Q: The target is a RiboL-PSP-HEPN domain-containing protein from Gammaproteobacteria, possibly just one domain of it.

Target sequence: MVQTATAATAAPENPTAIFDTAISDAERLLELFDKLSKPDQQANEVLKRAALVMTLTAWETFIESWLRAQVCQKLAALKGSFAGDYIQKKFTDAINRLHNPDATKVRQLSLEFLQFDVTDQWQWNNFDKQMVCTQLNKYQALRGEVVHQGRSSHDPKNPHLVKRDELDKAIRFFRELVKVTVG

Starting minibinder: QERMSLPEAVLVLAKKAPDEEVLEVVAVLRRKRRRGRRNGGFPPPSPFYFTEEEVLAVLFRVERRRQ

Structure prediction before any mutation:
Amino acid sequence: MVQTATAATAAPENPTAIFDTAISDAERLLELFDKLSKPDQQANEVLKRAALVMTLTAWETFIESWLRAQVCQKLAALKGSFAGDYIQKKFTDAINRLHNPDATKVRQLSLEFLQFDVTDQWQWNNFDKQMVCTQLNKYQALRGEVVHQGRSSHDPKNPHLVKRDELDKAIRFFRELVKVTVG
Amino acid sequence: QERMSLPEAVLVLAKKAPDEEVLEVVAVLRRKRRRGRRNGGFPPPSPFYFTEEEVLAVLFRVERRRQ
Repeated sequence: MVQTATAATAAPENPTAIFDTAISDAERLLELFDKLSKPDQQANEVLKRAALVMTLTAWETFIESWLRAQVCQKLAALKGSFAGDYIQKKFTDAINRLHNPDATKVRQLSLEFLQFDVTDQWQWNNFDKQMVCTQLNKYQALRGEVVHQGRSSHDPKNPHLVKRDELDKAIRFFRELVKVTVG
Repeated sequence: QERMSLPEAVLVLAKKAPDEEVLEVVAVLRRKRRRGRRNGGFPPPSPFYFTEEEVLAVLFRVERRRQ
């Protein structure tokens, strides 16, 4: 039986559903990696880095989509007015320039366009706001290092080698972050 | 006509391209949110699937940008 819910035709994207799909791909890639023999895991280290990239981009896609949805809702009563059009233009310019959405950038956009600091919601068991913001900023800084594999210092050990356990931690972190962002 | 998930596409890419290109293609394929929707529709909420042609087209674009 086909569902008759109206959400399938007129609703904007659900940012959480988009995130869940994207993060599931990272989990499935890691499942494929885990089935490899140890020598094949070593030869295919890039799969771990790809899973991290998938995880980070899942967050980036989520927070952009979430901000767009929140601002769209806020401006609904101003649709068609000069003021609404002006604010929409300002937001569109800002969100199109949003790259590497760390805690500071998300906070600034939420304060400017939503009139509250969404990062105040960022806490869960054993993680307060400051810990969450610090960890998010650490993951955002890591993104560039992972792609290039270069040493960012004089450490001759594999400083950009992504540990398998750290990928599970990253995925759990972003799942919680998305949950508390939505509220 | 055969389609693959993003994890399967990564396995294909890993055999055909240097690691840096693989990672760039993954980032591009993951970002199809707004561009795909501007072309007339919302993708389903299920995992996205790609043909090999689509994956290789992105790889070719990435390789051109690196020149």

How does this design sit?

A: Its first two helices lie against a largely helical target surface. From helix 1, binder L6, P7, V10 and L11 cover a patch including target L29, L32, L47 and M54. From helix 2, binder V22 and L23 rest on target V46, while binder D19 and R30 form salt bridges with target R49 and D25, respectively. All structures and binding outcomes here are computed, not measured.

Q: In the first trial, should D19->V bind the target worse than the starting design, our baseline?

A: Yes, far worse by prediction. Binder D19 lies against target V46 and pairs with R49. Valine cannot form that salt bridge, which may be why the variant has no reliable pose.

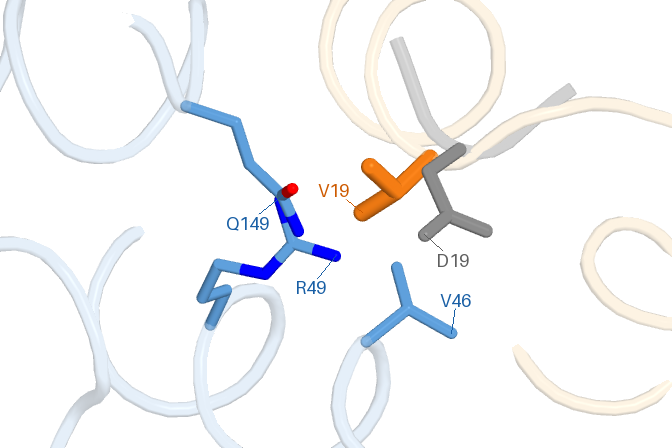
D19->V laid onto the earlier pose near target V46, R49 and Q149, with the old side chain gray, the new one orange and target residues blue. Here and below, any dashes link polar atoms that lie close in one sampled model; a bond that most other predictions lack is treated as absent in the text.

Q: Would R66->L outcompete the baseline?

A: Plausibly, the prediction says, and it becomes the baseline. Neither side chain at this helix 3 position keeps contact with the target. Binder R34 newly touches target T61, but any benefit from the leucine seems indirect.

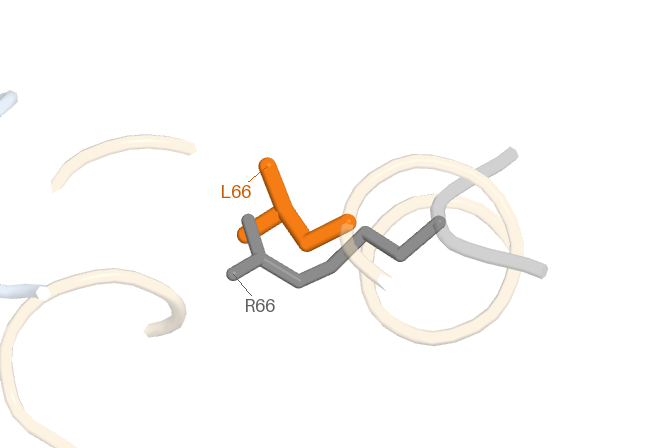
R66->L, with no target residue near enough to draw.

Q: Would V26->I strengthen the binder's grip?

A: No, the predicted grip is much weaker. On helix 2, binder V26 fits against target V53 and M54, whereas isoleucine meets A50, and contacts rearrange along the helix. The site probably lacks room for an extra carbon.

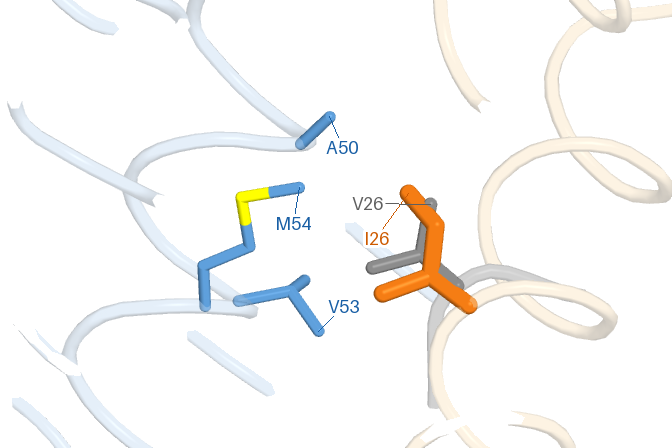
V26->I beside target A50, V53 and M54.

Q: Should E20->K bind worse than the baseline?

A: No, it should bind about the same, so the baseline stays. Binder E20, on helix 2, only grazes target V147 and R151, and lysine grazes V147 and G150. Charge apparently matters little at this rim position.

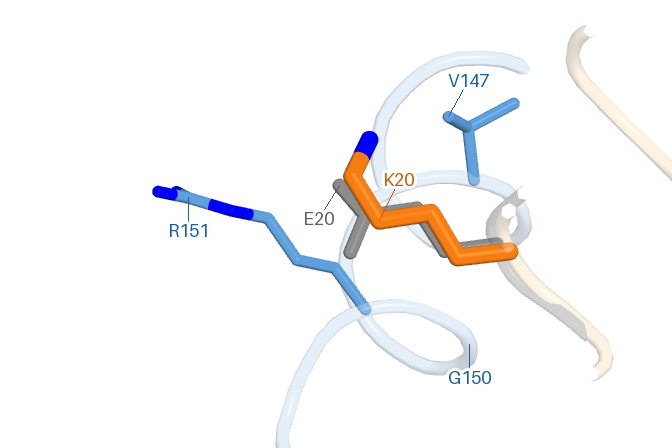
E20->K near target V147, G150 and R151.

Q: Would E24->G + R34->K win out over the baseline?

A: No, it is expected to lose. Both sit on helix 2. Glycine gives up binder E24's contact with target V147 and may loosen the helix. Lysine keeps binder R34's salt bridge to target E64 but loses T61. Either replacement could be responsible.

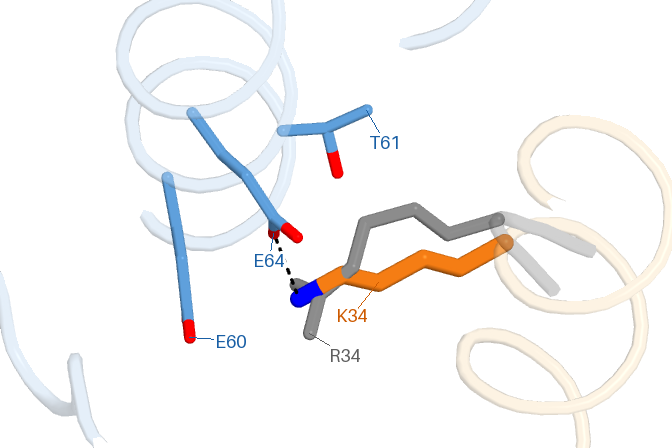
R34->K beside target E60, T61 and E64.

Q: Would E20->I tighten the hold?

A: No, predicted binding falls sharply, and no dependable pose emerges. Glutamate's faint contacts don't explain this. Since lysine is tolerated, the position may prefer a flexible, polar side chain to a branched, greasy one.

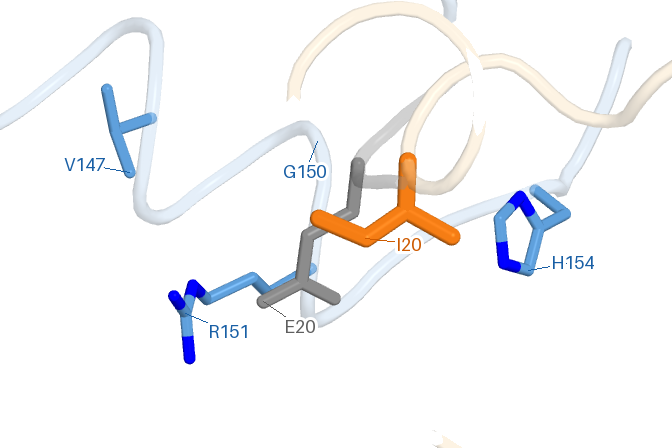
E20->I near target V147, G150, R151 and H154.

Q: Should P7->V + R31->W bind less well?

A: Yes, it is modelled as worse. Valine keeps binder P7's contacts with target D25, R28 and L29. Tryptophan, on helix 2, loses binder R31's salt bridge to target E60, though also a possible repulsion from R143. Binder V26 slips off target M54. The lost bridge is a plausible cause, but neither replacement is tested alone.

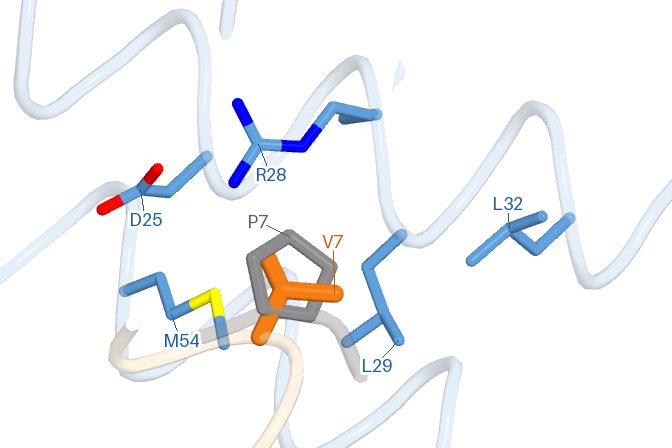
P7->V among target D25, R28, L29, L32 and M54.

Q: Would E20->A + F48->Y outcompete the baseline?

A: No, the prediction favors the baseline. Alanine, like glutamate, merely brushes the target. Binder F48, in a loop, rests on target T21, a contact the more polar tyrosine loses. Binder R30 also parts from target A22 and D25. The blame can't be divided.

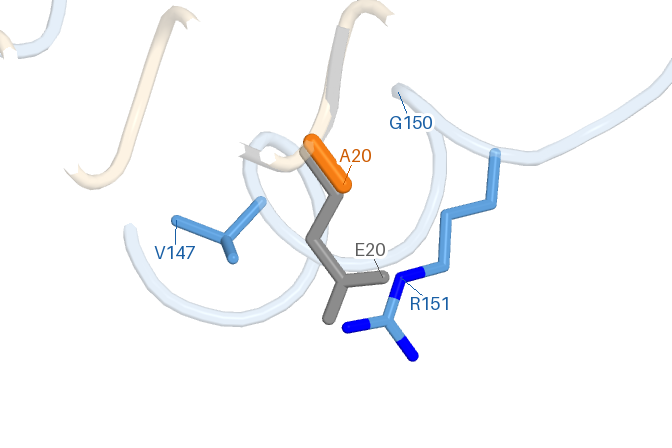
E20->A near target V147, G150 and R151.

Q: Would L11->A + A14->Y improve the grip?

A: No, it is computed to be far weaker, with no trustworthy pose. On helix 1, binder L11 covers target L32 and L47, and binder A14 just reaches N44, V46 and L47. Alanine may leave a hollow, tyrosine may crowd its neighbors, or both.

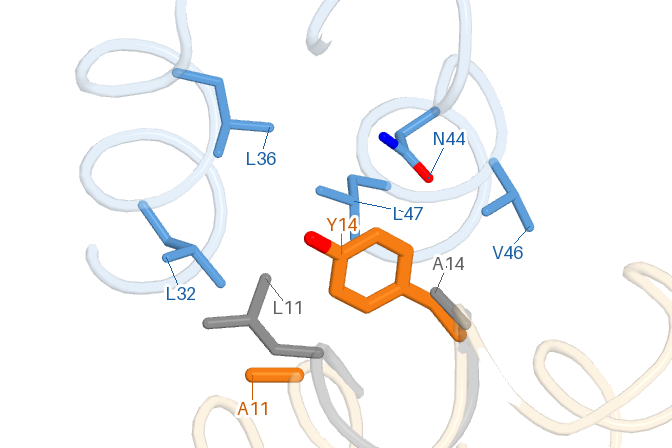
L11->A + A14->Y beside target L32, L36, N44, V46 and L47.

Q: Should P7->F + V22->A bind worse?

A: Yes, much worse in the prediction, which leaves the pose uncertain. Phenylalanine may be too large for binder P7's place against target D25, R28 and L29, while alanine shortens the side chain with which binder V22 covers target V46. Their effects aren't separated.

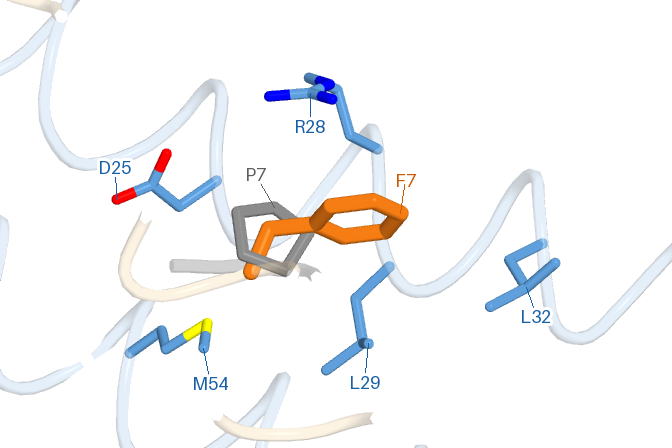
P7->F among target D25, R28, L29, L32 and M54.

Q: Would E24->W beat the baseline?

A: No, it is predicted to lose. Tryptophan touches target V147 just as binder E24 does, so its bulk brings no new partner, and binder L23 loses V147. With glycine also in a losing variant, glutamate may suit this edge, though the contacts don't show why.

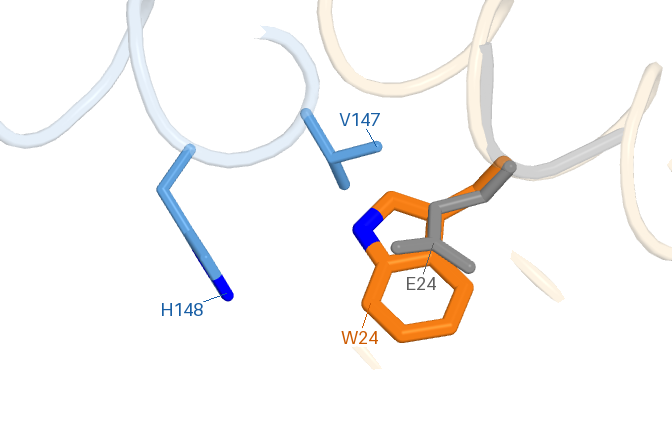
E24->W beside target V147 and H148.

Q: Would P7->H + D19->S strengthen binding?

A: No, predicted binding is far weaker and the placement unreliable. Histidine puts a bulky, polar ring by target L29, and serine removes the charge facing target R49. Losing binder D19 could suffice, judging by the valine trial, but histidine may contribute.

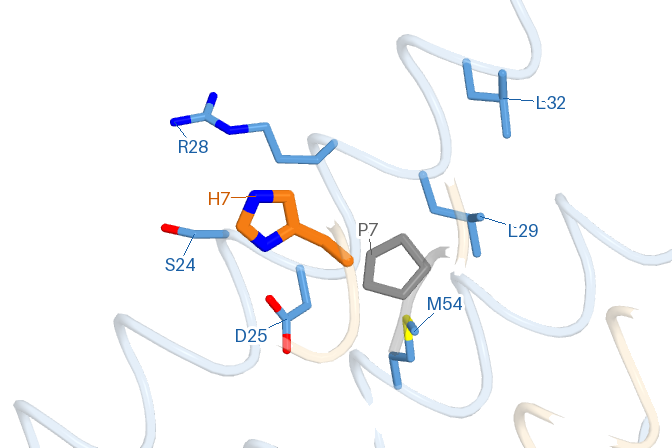
P7->H among target S24, D25, R28, L29, L32 and M54.

Q: Should R30->L bind worse than the baseline?

A: No, it should bind better, and it is carried forward. Binder R30 touches target A22 and T57 and pairs with D25. Leucine gives up A22 and the salt bridge, keeps T57 and gains M54 as the pose shifts; binder L23 leaves target V147. Nonpolar packing here seems worth more than the charge pair.

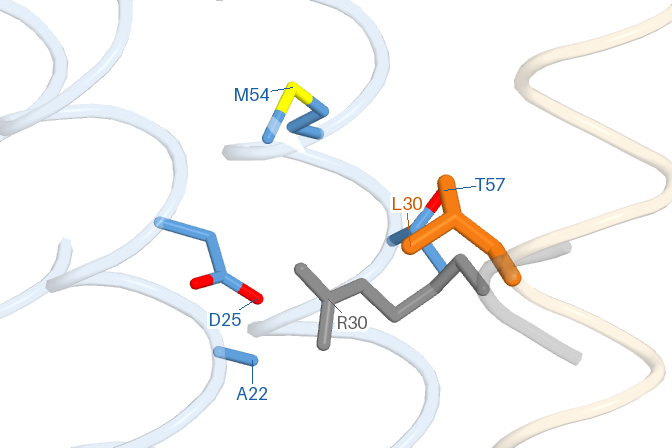
R30->L beside target A22, D25, M54 and T57.

Q: Would P44->A outcompete this baseline?

A: Plausibly not; they are predicted to be evenly matched, so it is set aside. Neither residue at this binder loop position holds a target contact, and proline's stiffness seems dispensable.

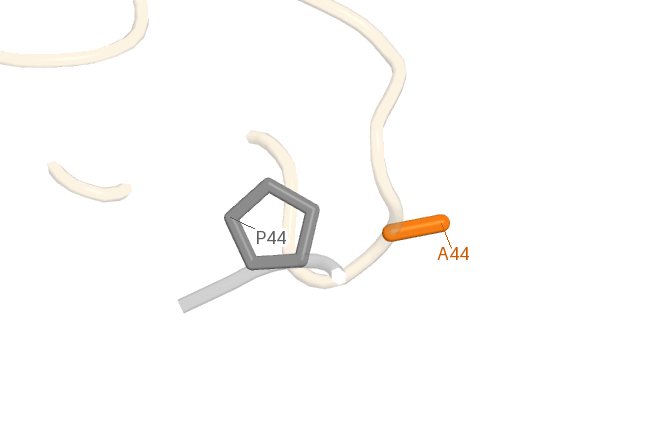
P44->A, with no target residue within drawing range.

Q: Would P43->V firm up the grip?

A: No, modelled binding stays roughly level, and the baseline stands. Binder P43, in the same loop, has no lasting contact, and valine only skims target E13, probably too lightly to matter.

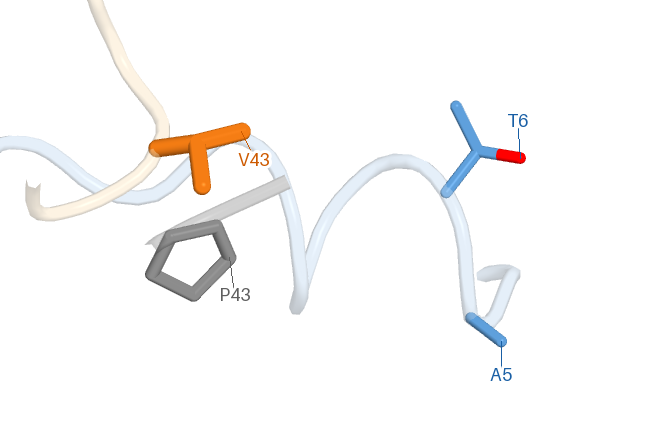
P43->V near target A5 and T6.

Q: Should R33->Q + P44->A bind worse?

A: No, it is expected to bind better, and both replacements join the baseline. On helix 2, binder R33 forms a salt bridge with target D25, which glutamine hardly reaches. A44 still makes no steady contact. Since P44->A alone is neutral, glutamine is the likelier cause, alone or with alanine, but the contacts don't explain the gain.

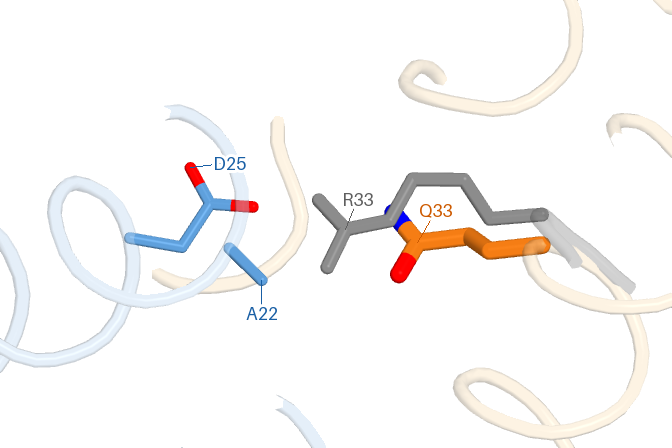
R33->Q beside target A22 and D25.

Q: Would L11->V + R37->H outcompete the baseline?

A: Plausibly, according to the prediction, and both are kept. Valine preserves binder L11's contacts with target L32 and L47. On helix 2, histidine keeps binder R37's contact with target I18, adds T61 and hydrogen-bonds to E13, suggesting that a compact polar ring suits this mixed surface. Binder L30 also gains target V53. Neither replacement can take the credit alone.

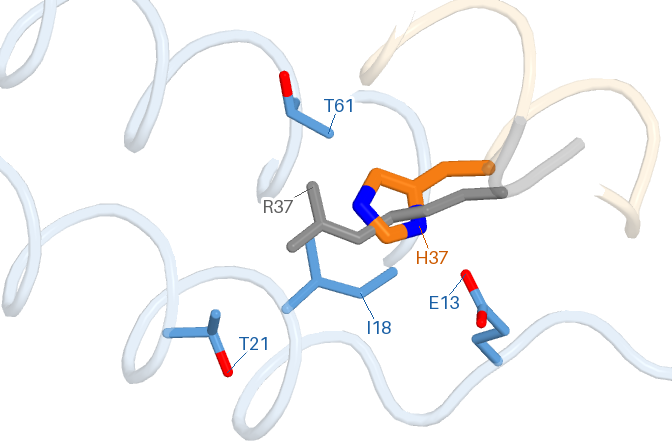
R37->H among target E13, I18, T21 and T61.

Q: Which design is best overall?

A: The one carrying L11->V + R30->L + R33->Q + R37->H + P44->A + R66->L. It is predicted to bind far better than the start, with a confidently modelled interface.

Final sequence: QERMSLPEAVVVLAKKAPDEEVLEVVAVLLRKQRRGHRNGGFPAPSPFYFTEEEVLAVLFRVERRLQ

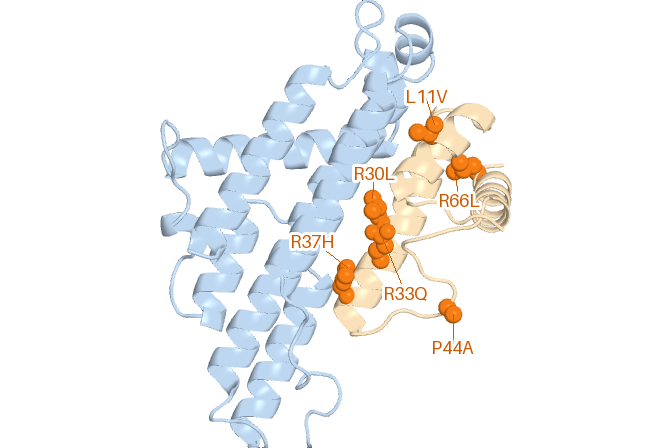
The final complex, with the target pale blue, the binder pale orange and side chains that differ from the start as orange spheres.

Q: What does this target want from a binder?

A: The predictions favor a closely fitted nonpolar core. Binder L6, P7, V10 and leucine or valine at 11 cover target L29, L32, L47 and M54. Binder V22 and L23 cover target V46, and leucine at 30 meets target V53, M54 and T57. Binder position 26 prefers valine to isoleucine.

Around that core, they favor binder D19 opposite target R49. In the best design, binder R34 pairs with target E60 and E64, binder R38 pairs with E64 despite nearby target R68, and binder H37 bonds to target E13. Not every salt bridge needs keeping, since the models improve when binder positions 30 and 33 give up theirs to target D25.

The predictions argue against removing the charge at binder 19, isoleucine at 20 or 26, and tryptophan at 24. Large rings at binder 7 or 14 and alanine at 11 or 22 also look risky, though those appear only in paired replacements.